A phenylalanine, set beside a proline in a loop between helices, is the most distinctive residue of this site on a DUF2384 domain-containing protein from Hyphomicrobiales. The starting design, a helical minibinder of 93 residues, lays its second and third helices against that loop and the neighboring target helices.

Target sequence: MKTLLNRLSIATGIGDNAPDEPGARVGYRLARMSKAARQRAEALRRIAIEDLGSSERADRWLSERVPFLGHRRPIDMMHTRKGTAAVEHTLFNMRHGIYS

Starting binder: MYERALRRLERLKDKAEEAKKAKEGREERLIEIRRGFAAVHASWIINDGPPERILAALHRGFDELMAAKNPEEAAEVLVRTYEELKRLVKEEQ

A model of the two together, with the target as the first chain:
């Protein structure tokens, strides 16, 4: 079953089936993370929600190419400790820039 | 539409213009300006996804800002970016 679903994904010609809609993309990525990575990513998403004012706004930011991250989308790199740390650093920069 | 985001970018541009005049703390000021652009970028993208032309201009401006080596270069980048975005926003109206 899982192998067939994986082959179907590959057969659609997309190496990455992440949705374009921000909330859906965030959910898609979180669901495919290890438990430890997801816990870190969800904690960081909660911080983004607080800083940006809503889950919708946070998910837009998490799903958009962010130049400070080399134009990578934050949610696409939060499955690793290094990626999560880079995203956290960017949020820190944003927080201090917001108050400027 | 985008009025707050434009005001944030204008303030950052003005901060870079002041940083050109600084005799001390020039590297710290450059870092602060880059940090400020991260917030400006966020303010543009969280509200309703900007048109591709605006997003492209933001990303180009940020890439140039990260490549800037001193406050003079940063100010030149931000002046150009601000004027370009102001024009693009007017065209969207």
């Amino acid at each position: 079953m899982k192998t067939l679903l994986n082959r179907l994904s590959i057969a659609t010609g997309i190496g990455d089936n992440a949705p374009d809609e921000p909330g859906a993309r965030v959910g898609y990525r979180l669901a495919r993370m290890s438990k430890a990575a997801r816990q870190r990513a969800e904690a960081l998403r909660r911080i983004a929600i607080e800083d940006l004012g809503s889950s919708e706004r946070a998910d837009r930011w998490l799903s958009e190419r962010v130049p400070f991250l080399g134009h990578r989308r934050p949610i696409d790199m939060m499955h690793t400790r290094k990626g999560t740390a880079a995203v956290e650093h960017t949020l820190f920069n944003m927080r201090h820039g917001i108050y400027s | 539409m985008y009025e707050r985001a434009l005001r944030r970018l204008e303030r950052l541009k003005d901060k870079a213009e002041e940083a050109k005049k600084a005799k001390e703390g020039r590297e710290e000021r450059l870092i602060e300006i880059r940090r400020g652009f991260a917030a400006v970028h966020a303010s543009w993208i969280i509200n309703d996804g900007p048109p591709e032309r605006i997003l492209a201009a933001l990303h180009r401006g940020f890439d140039e800002l990260m490549a800037a080596k001193n406050p003079e270069e940063a100010a030149e980048v931000l002046v150009r970016t601000y004027e370009e975005l102001k024009r693009l926003v007017k065209e969207e109206q």

All structures and binding effects here are computed, and however believable, none is a measurement. Every substitution is in the binder, and each variant is built on and compared with the baseline, the best design so far.

What does His59Thr do in helix 3?

Prediction: The variant ranks far lower. His59 rests against target Arg65, Pro67 and His71, and with threonine no reliable complex emerges. The short, branched side chain probably cannot cover the same surface as the ring.

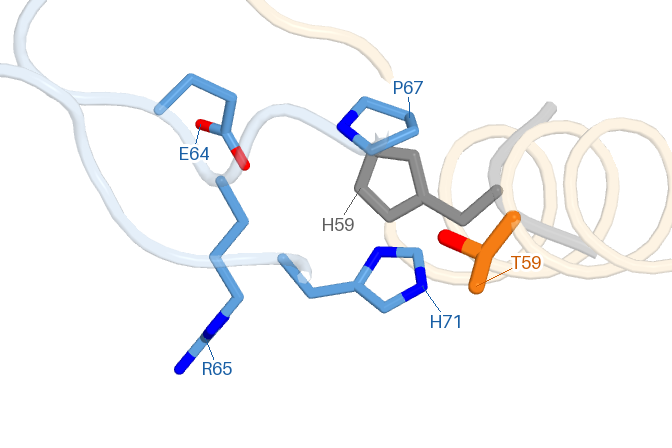
His59Thr near target Arg65, Pro67 and His71, with the old side chain gray, the new one orange and the target blue. Here and below, any dashes link polar atoms that lie close in one sampled model; only those that persist from model to model count as bonds in the text.

How does Arg8Met/His41Lys/Ile45Leu fare in helices 1 and 2?

Prediction: The modelled interface deteriorates sharply, leaving no dependable pose. In the baseline, Arg8 grazes target Ile98, His41 lies on target Val66 and Pro67, and Ile45 meets target Trp61 and Glu64. Lysine may suit that nonpolar loop surface poorly, but the three effects cannot be separated.

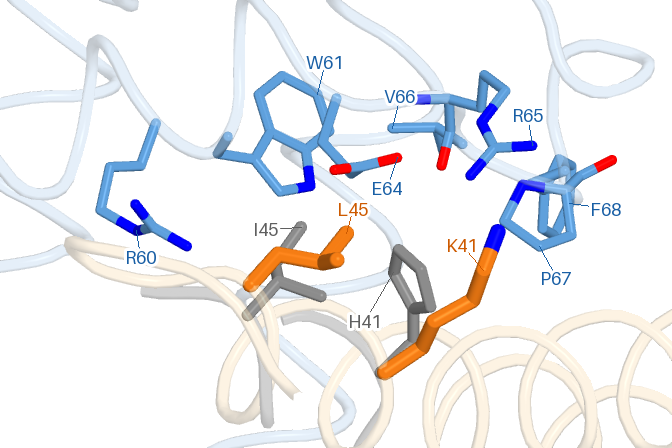
His41Lys and Ile45Leu, overlaid on the baseline pose, near target Trp61, Glu64, Val66 and Pro67.

What follows from Ala39Leu/Ile46Leu/His59Pro?

Prediction: A much weaker binder is expected, and its placement is uncertain. Ala39 sits against target Gly97 and Ile98, where leucine may lack room, and Ile46 leans on target Arg57. Proline removes the His59 ring and could also distort helix 3.

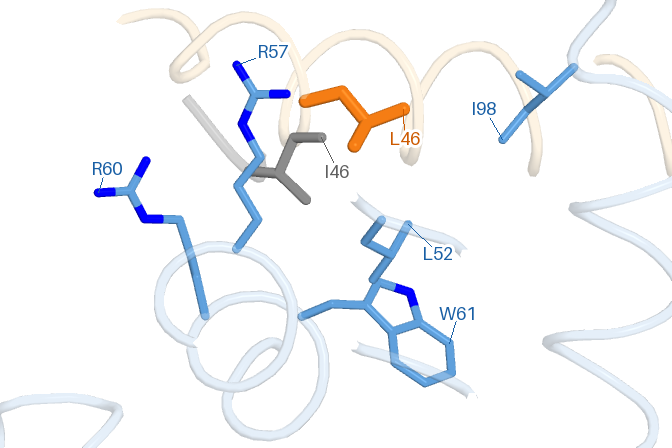
Ile46Leu near target Leu52, Arg57 and Arg60.

What is the effect of Phe62Tyr in helix 3?

Prediction: The substitution is computed to be unfavorable. Both rings lie against target Pro67 and Phe68, so the contacts do not explain the difference. Perhaps the added hydroxyl is costly in nonpolar surroundings.

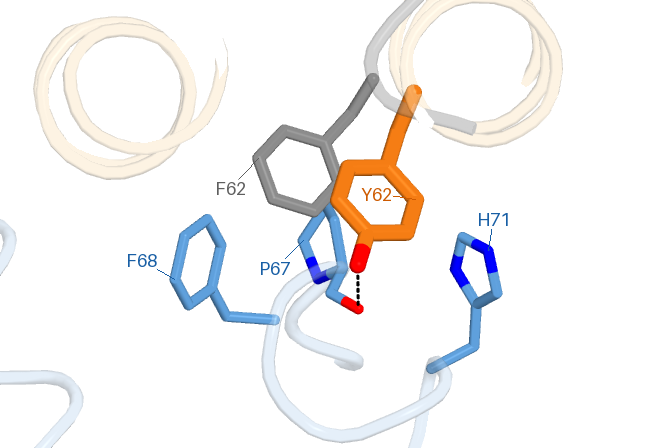
Phe62Tyr beside target Pro67, Phe68 and His71.

How does Arg35His compare in helix 2?

Prediction: It ranks about the same and is not kept. Histidine preserves arginine's packing and hydrogen bond with target Asn93 and adds contact with target Phe68. Either polar side chain seems adequate here.

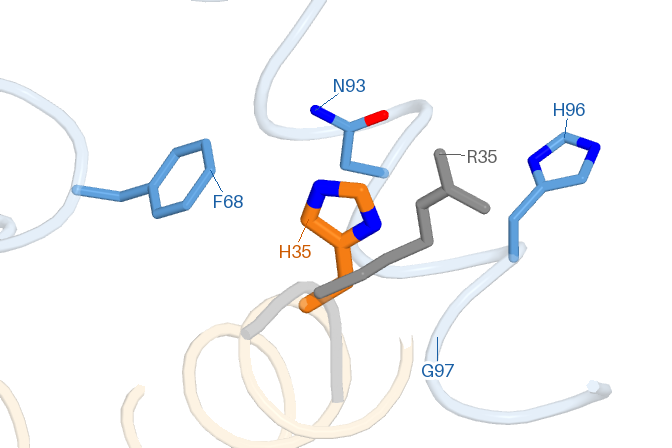
Arg35His near target Phe68 and Asn93.

What about His41Ile/Ile46Gln/Gly49Asp, in helix 2 and the following loop?

Prediction: This variant is predicted to bind far worse, with no settled pose. It replaces the ring on target Val66 and Pro67, makes the side chain against target Arg57 polar, and removes a flexible glycine that brushes target Arg60. Any of these could be responsible.

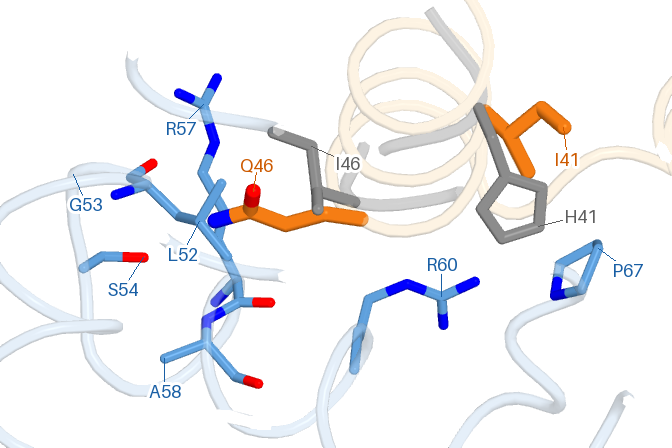
Ile46Gln and His41Ile, overlaid on the baseline pose, near target Leu52, Arg57 and Pro67.

What does His41Met do by itself?

Prediction: It ranks far lower. Methionine could in principle cover target Val66 and Pro67 as histidine does, yet no credible complex forms. Nonpolar bulk alone is apparently insufficient.

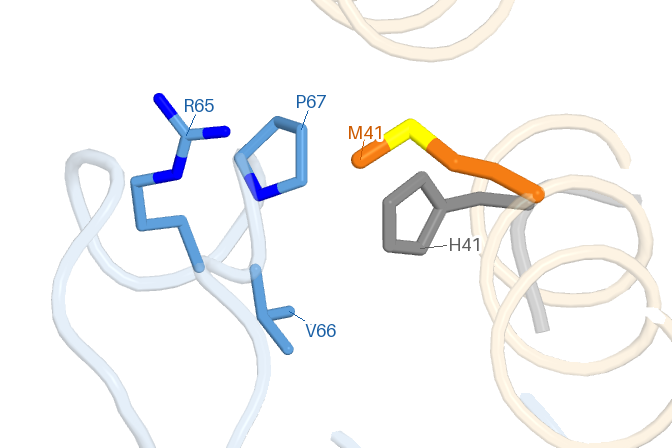
His41Met, overlaid on the baseline pose, beside target Arg65, Val66 and Pro67.

How does Asp63Leu affect helix 3's interface?

Prediction: The change is computed to be strongly unfavorable, and the binder's position becomes uncertain. Asp63 hydrogen-bonds to target His71, which leucine's side chain cannot do. This spot may prefer a polar group.

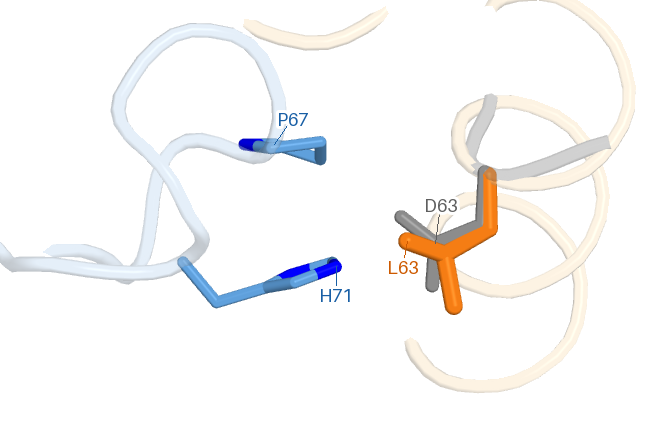
Asp63Leu, overlaid on the baseline pose, near target Pro67 and His71.

What comes of Arg34Met/Phe37Trp/Trp44Phe, all in helix 2?

Prediction: The modelled interface improves, and this variant becomes the baseline. Met34 grazes target Phe68 as arginine did, Trp37 gains a light touch on target Pro67 and Phe68, and position 44 still has no steady partner.

Elsewhere, binder Arg8 now packs against target Ile98 and hydrogen-bonds to its backbone, while binder Glu32 hydrogen-bonds to target His96. Binder Glu52 loses its salt bridge to target Arg65, and binder Arg35 and Leu55 loosen from target Asn93 and Glu64. The binder may be settling differently, though no single substitution can be credited.

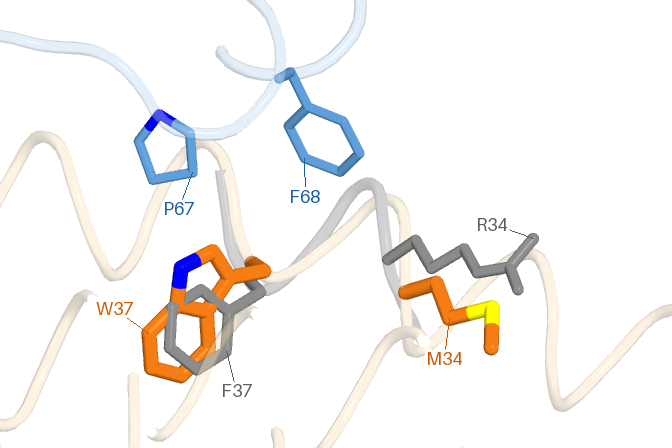
Arg34Met and Phe37Trp near target Pro67 and Phe68.

Where does Arg35His/Leu55Ala/Phe62Leu stand?

Prediction: It ranks far lower and lacks a trustworthy pose. Arg35 only skims target Phe68 and Asn93, as Leu55 does target Glu64. Since Arg35His was neutral earlier, losing the Phe62 ring from target Pro67 and Phe68 is a plausible, unproven cause.

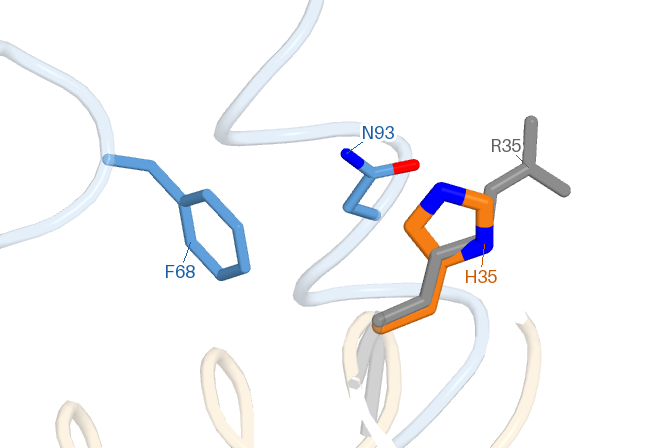
Arg35His, overlaid on the baseline pose, near target Phe68 and Asn93.

What happens with Ala42Val/Asn47Leu/Asp48Asn, in helix 2 and the following loop?

Prediction: The design is expected to be a much weaker binder. Ala42 contacts target Met94, while valine also reaches target Leu52 and Trp61, and binder Ile46 loses its packing on that leucine. Leu47's backbone hydrogen-bonds to target Arg60, but Asn48 gives up aspartate's salt bridge to it. Crowding or the lost charge may outweigh the gains, which include a hydrogen bond from binder Asp63 to target His71.

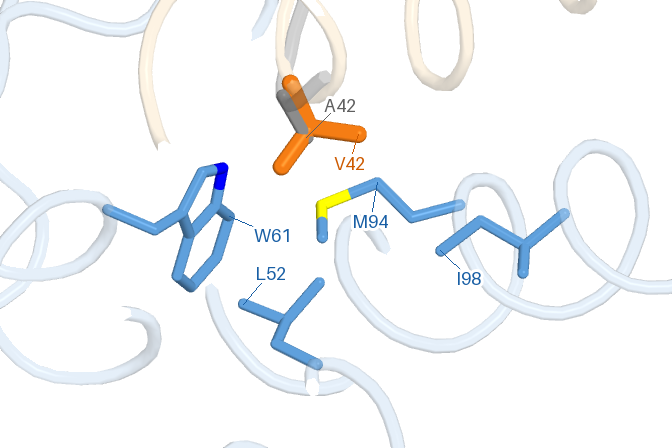
Ala42Val among target Leu52, Trp61, Met94 and Ile98.

How does Ile45Val play out in helix 2?

Prediction: The variant is predicted to bind better and is carried forward as the baseline. Isoleucine meets target Trp61 and Glu64, whereas valine, one carbon smaller, meets only Glu64. The contacts alone do not explain the gain, but a smaller side chain may let the helix seat more comfortably.

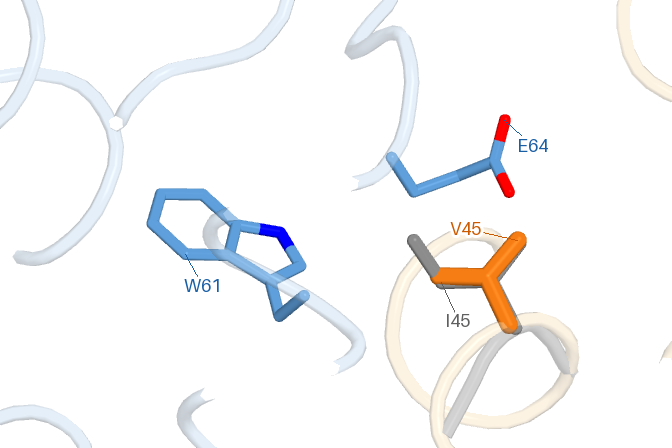
Ile45Val beside target Trp61 and Glu64.

What results from Ala39Val/Asp48Arg/Leu55Val?

Prediction: The modelled interface deteriorates greatly. Val39 adds target Ile98 to alanine's contact with target Gly97, Arg48 brushes target Arg60 as aspartate did, and Val55 loses leucine's faint touch on target Glu64. Binder Asn47 and Asp63 gain hydrogen bonds to target Arg57 and His71. Crowding at position 39 or repulsion between the arginines might outweigh these.

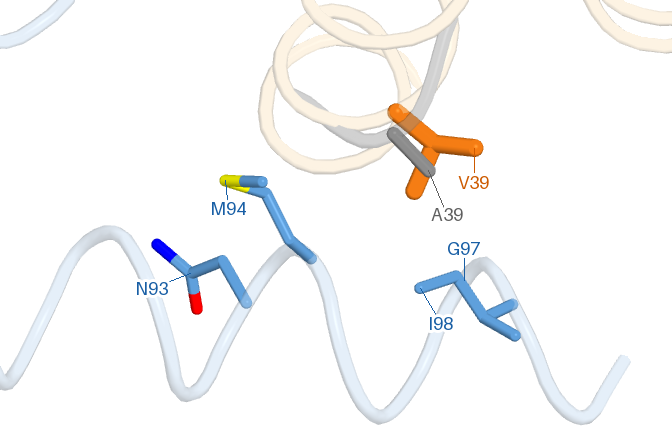
Ala39Val near target Gly97 and Ile98.

What does Asp63Ala do in helix 3?

Prediction: It ranks far lower, with no reliable placement. Asp63 only grazes target His71 in this baseline, so the contacts hardly explain so large a drop. Together with the leucine result, it suggests that polarity or charge matters here.

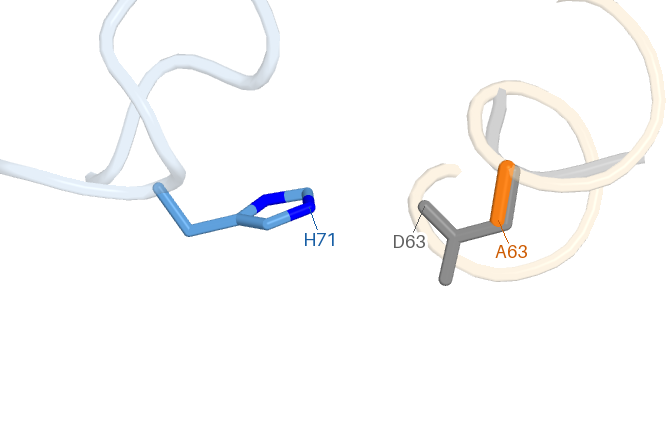
Asp63Ala, overlaid on the baseline pose, near target His71.

How does Glu32Asn/Arg35Glu/Leu55Phe fare across helices 2 and 3?

Prediction: The combination is computed to be unfavorable. The shorter Asn32 loses glutamate's hydrogen bond to target His96, Glu35 still skims target Phe68 and Asn93, and Phe55 presses more firmly on target Glu64. Binder Asp48 gains a salt bridge to target Arg60, but binder Arg8 loses its hydrogen bond to the backbone of target Gly97. The lost bonds may be the greater cost.

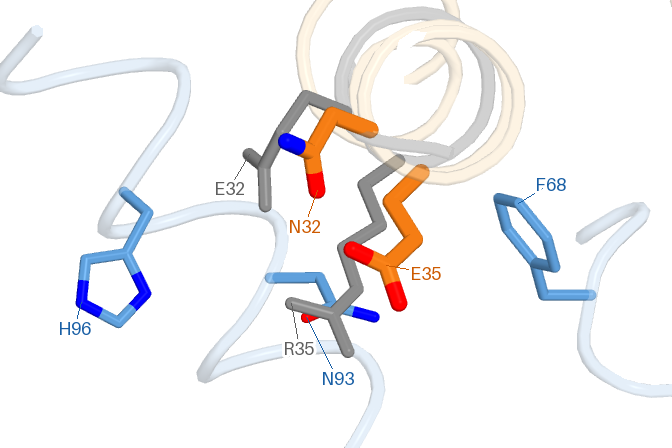
Arg35Glu and Glu32Asn near target Phe68, Asn93 and His96.

What is the effect of His41Trp in helix 2?

Prediction: Far worse binding is predicted, without a convincing pose. His41 now hydrogen-bonds to the backbone of target Arg65 while resting on target Val66 and Pro67. With methionine also disfavored, histidine's compact, polar ring appears hard to replace.

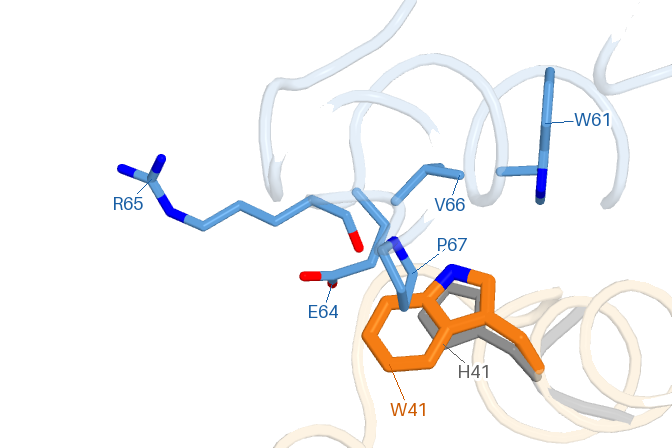
His41Trp, overlaid on the baseline pose, near target Arg65, Val66 and Pro67.

What follows from Arg8Lys/Asp48Glu/His59Glu?

Prediction: This variant ranks far lower and finds no dependable pose. Arg8 hydrogen-bonds to the backbone of target Gly97 and lies on target Ile98, Asp48 brushes target Arg60, and His59 both packs against and hydrogen-bonds to target His71. The first two substitutions conserve charge, so suspicion falls on the lost ring, although it is not isolated.

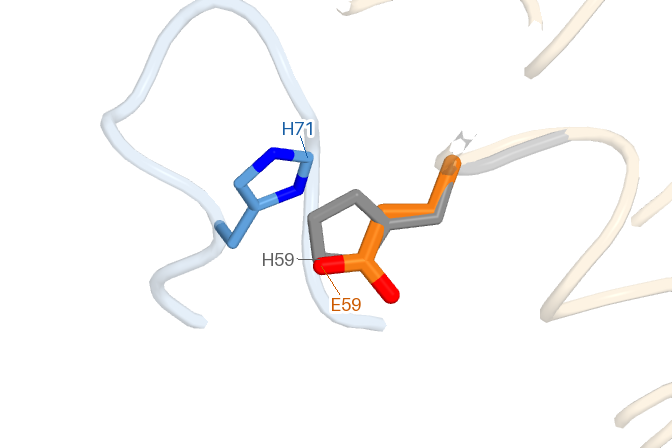
His59Glu, overlaid on the baseline pose, near target His71.

How does Val45Tyr compare in helix 2?

Prediction: A much weaker binder is expected, its position unresolved. Val45 fits against target Glu64, where tyrosine probably lacks room. That agrees with valine outranking isoleucine.

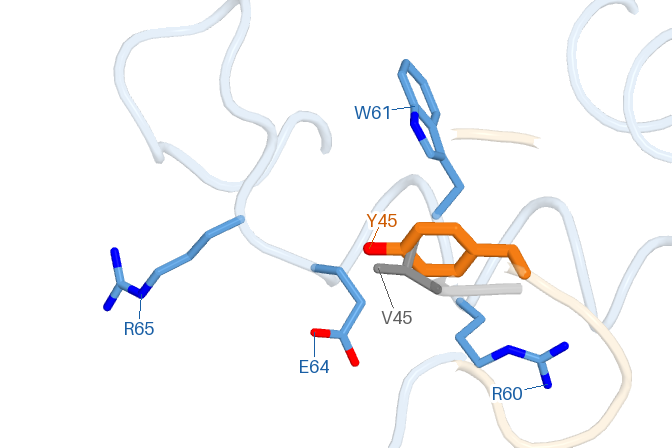
Val45Tyr, overlaid on the baseline pose, near target Trp61 and Glu64.

What happens with Phe62Asn in helix 3?

Prediction: The modelled interface deteriorates severely. Asparagine keeps contact with target Pro67 but loses target Phe68, which binder Trp37 now packs against. Binder Arg8 also slips from target Ile98, and binder His41 loses its backbone bond to target Arg65. Taken with the tyrosine result, this points to a preference for a fully nonpolar ring.

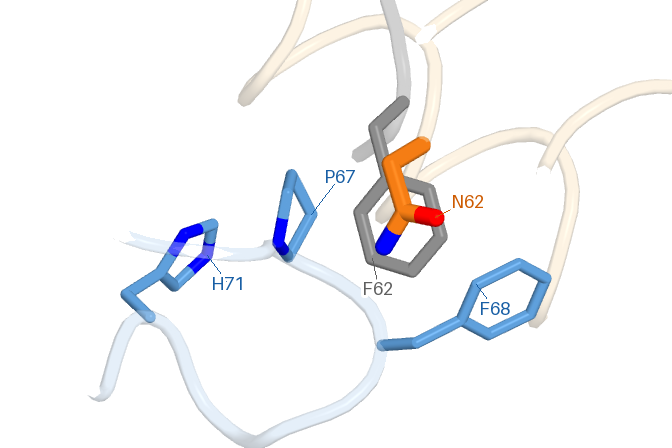
Phe62Asn beside target Pro67, Phe68 and His71.

The best design overall carries Arg34Met/Phe37Trp/Trp44Phe/Ile45Val. It ranks far higher than the start, and its interface is predicted with confidence.

Final binder: MYERALRRLERLKDKAEEAKKAKEGREERLIEIMRGWAAVHASFVINDGPPERILAALHRGFDELMAAKNPEEAAEVLVRTYEELKRLVKEEQ

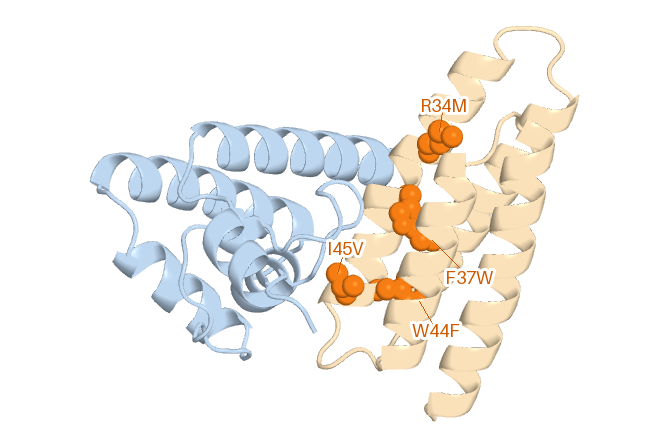
The final complex, with the target pale blue, the binder pale orange and the substituted side chains as orange spheres.

The predictions favor a binder that covers the target loop with well-matched rings: phenylalanine at binder position 62 on target Pro67 and Phe68, histidine at 41 along target Arg65 to Pro67, and histidine at 59 against target His71, with aspartate nearby at 63. Helix 2 seems to need small side chains facing the target. Valine at 45 has direct support, while the case for alanine at 39 and 42, against target Gly97 and Met94, rests on combined substitutions.

Around this core, the favored design has binder Arg8 hydrogen-bonding to the target Gly97 backbone, binder Glu32 pairing with target His96, and binder Ile46 lying on target Leu52 and Arg57. Met34, Trp37 and Phe44 in the binder are supported only as a set. The predictions argue against replacing either histidine, adding polarity at 62, making 63 nonpolar or enlarging 45, and they show that extra contacts need not mean a higher rank.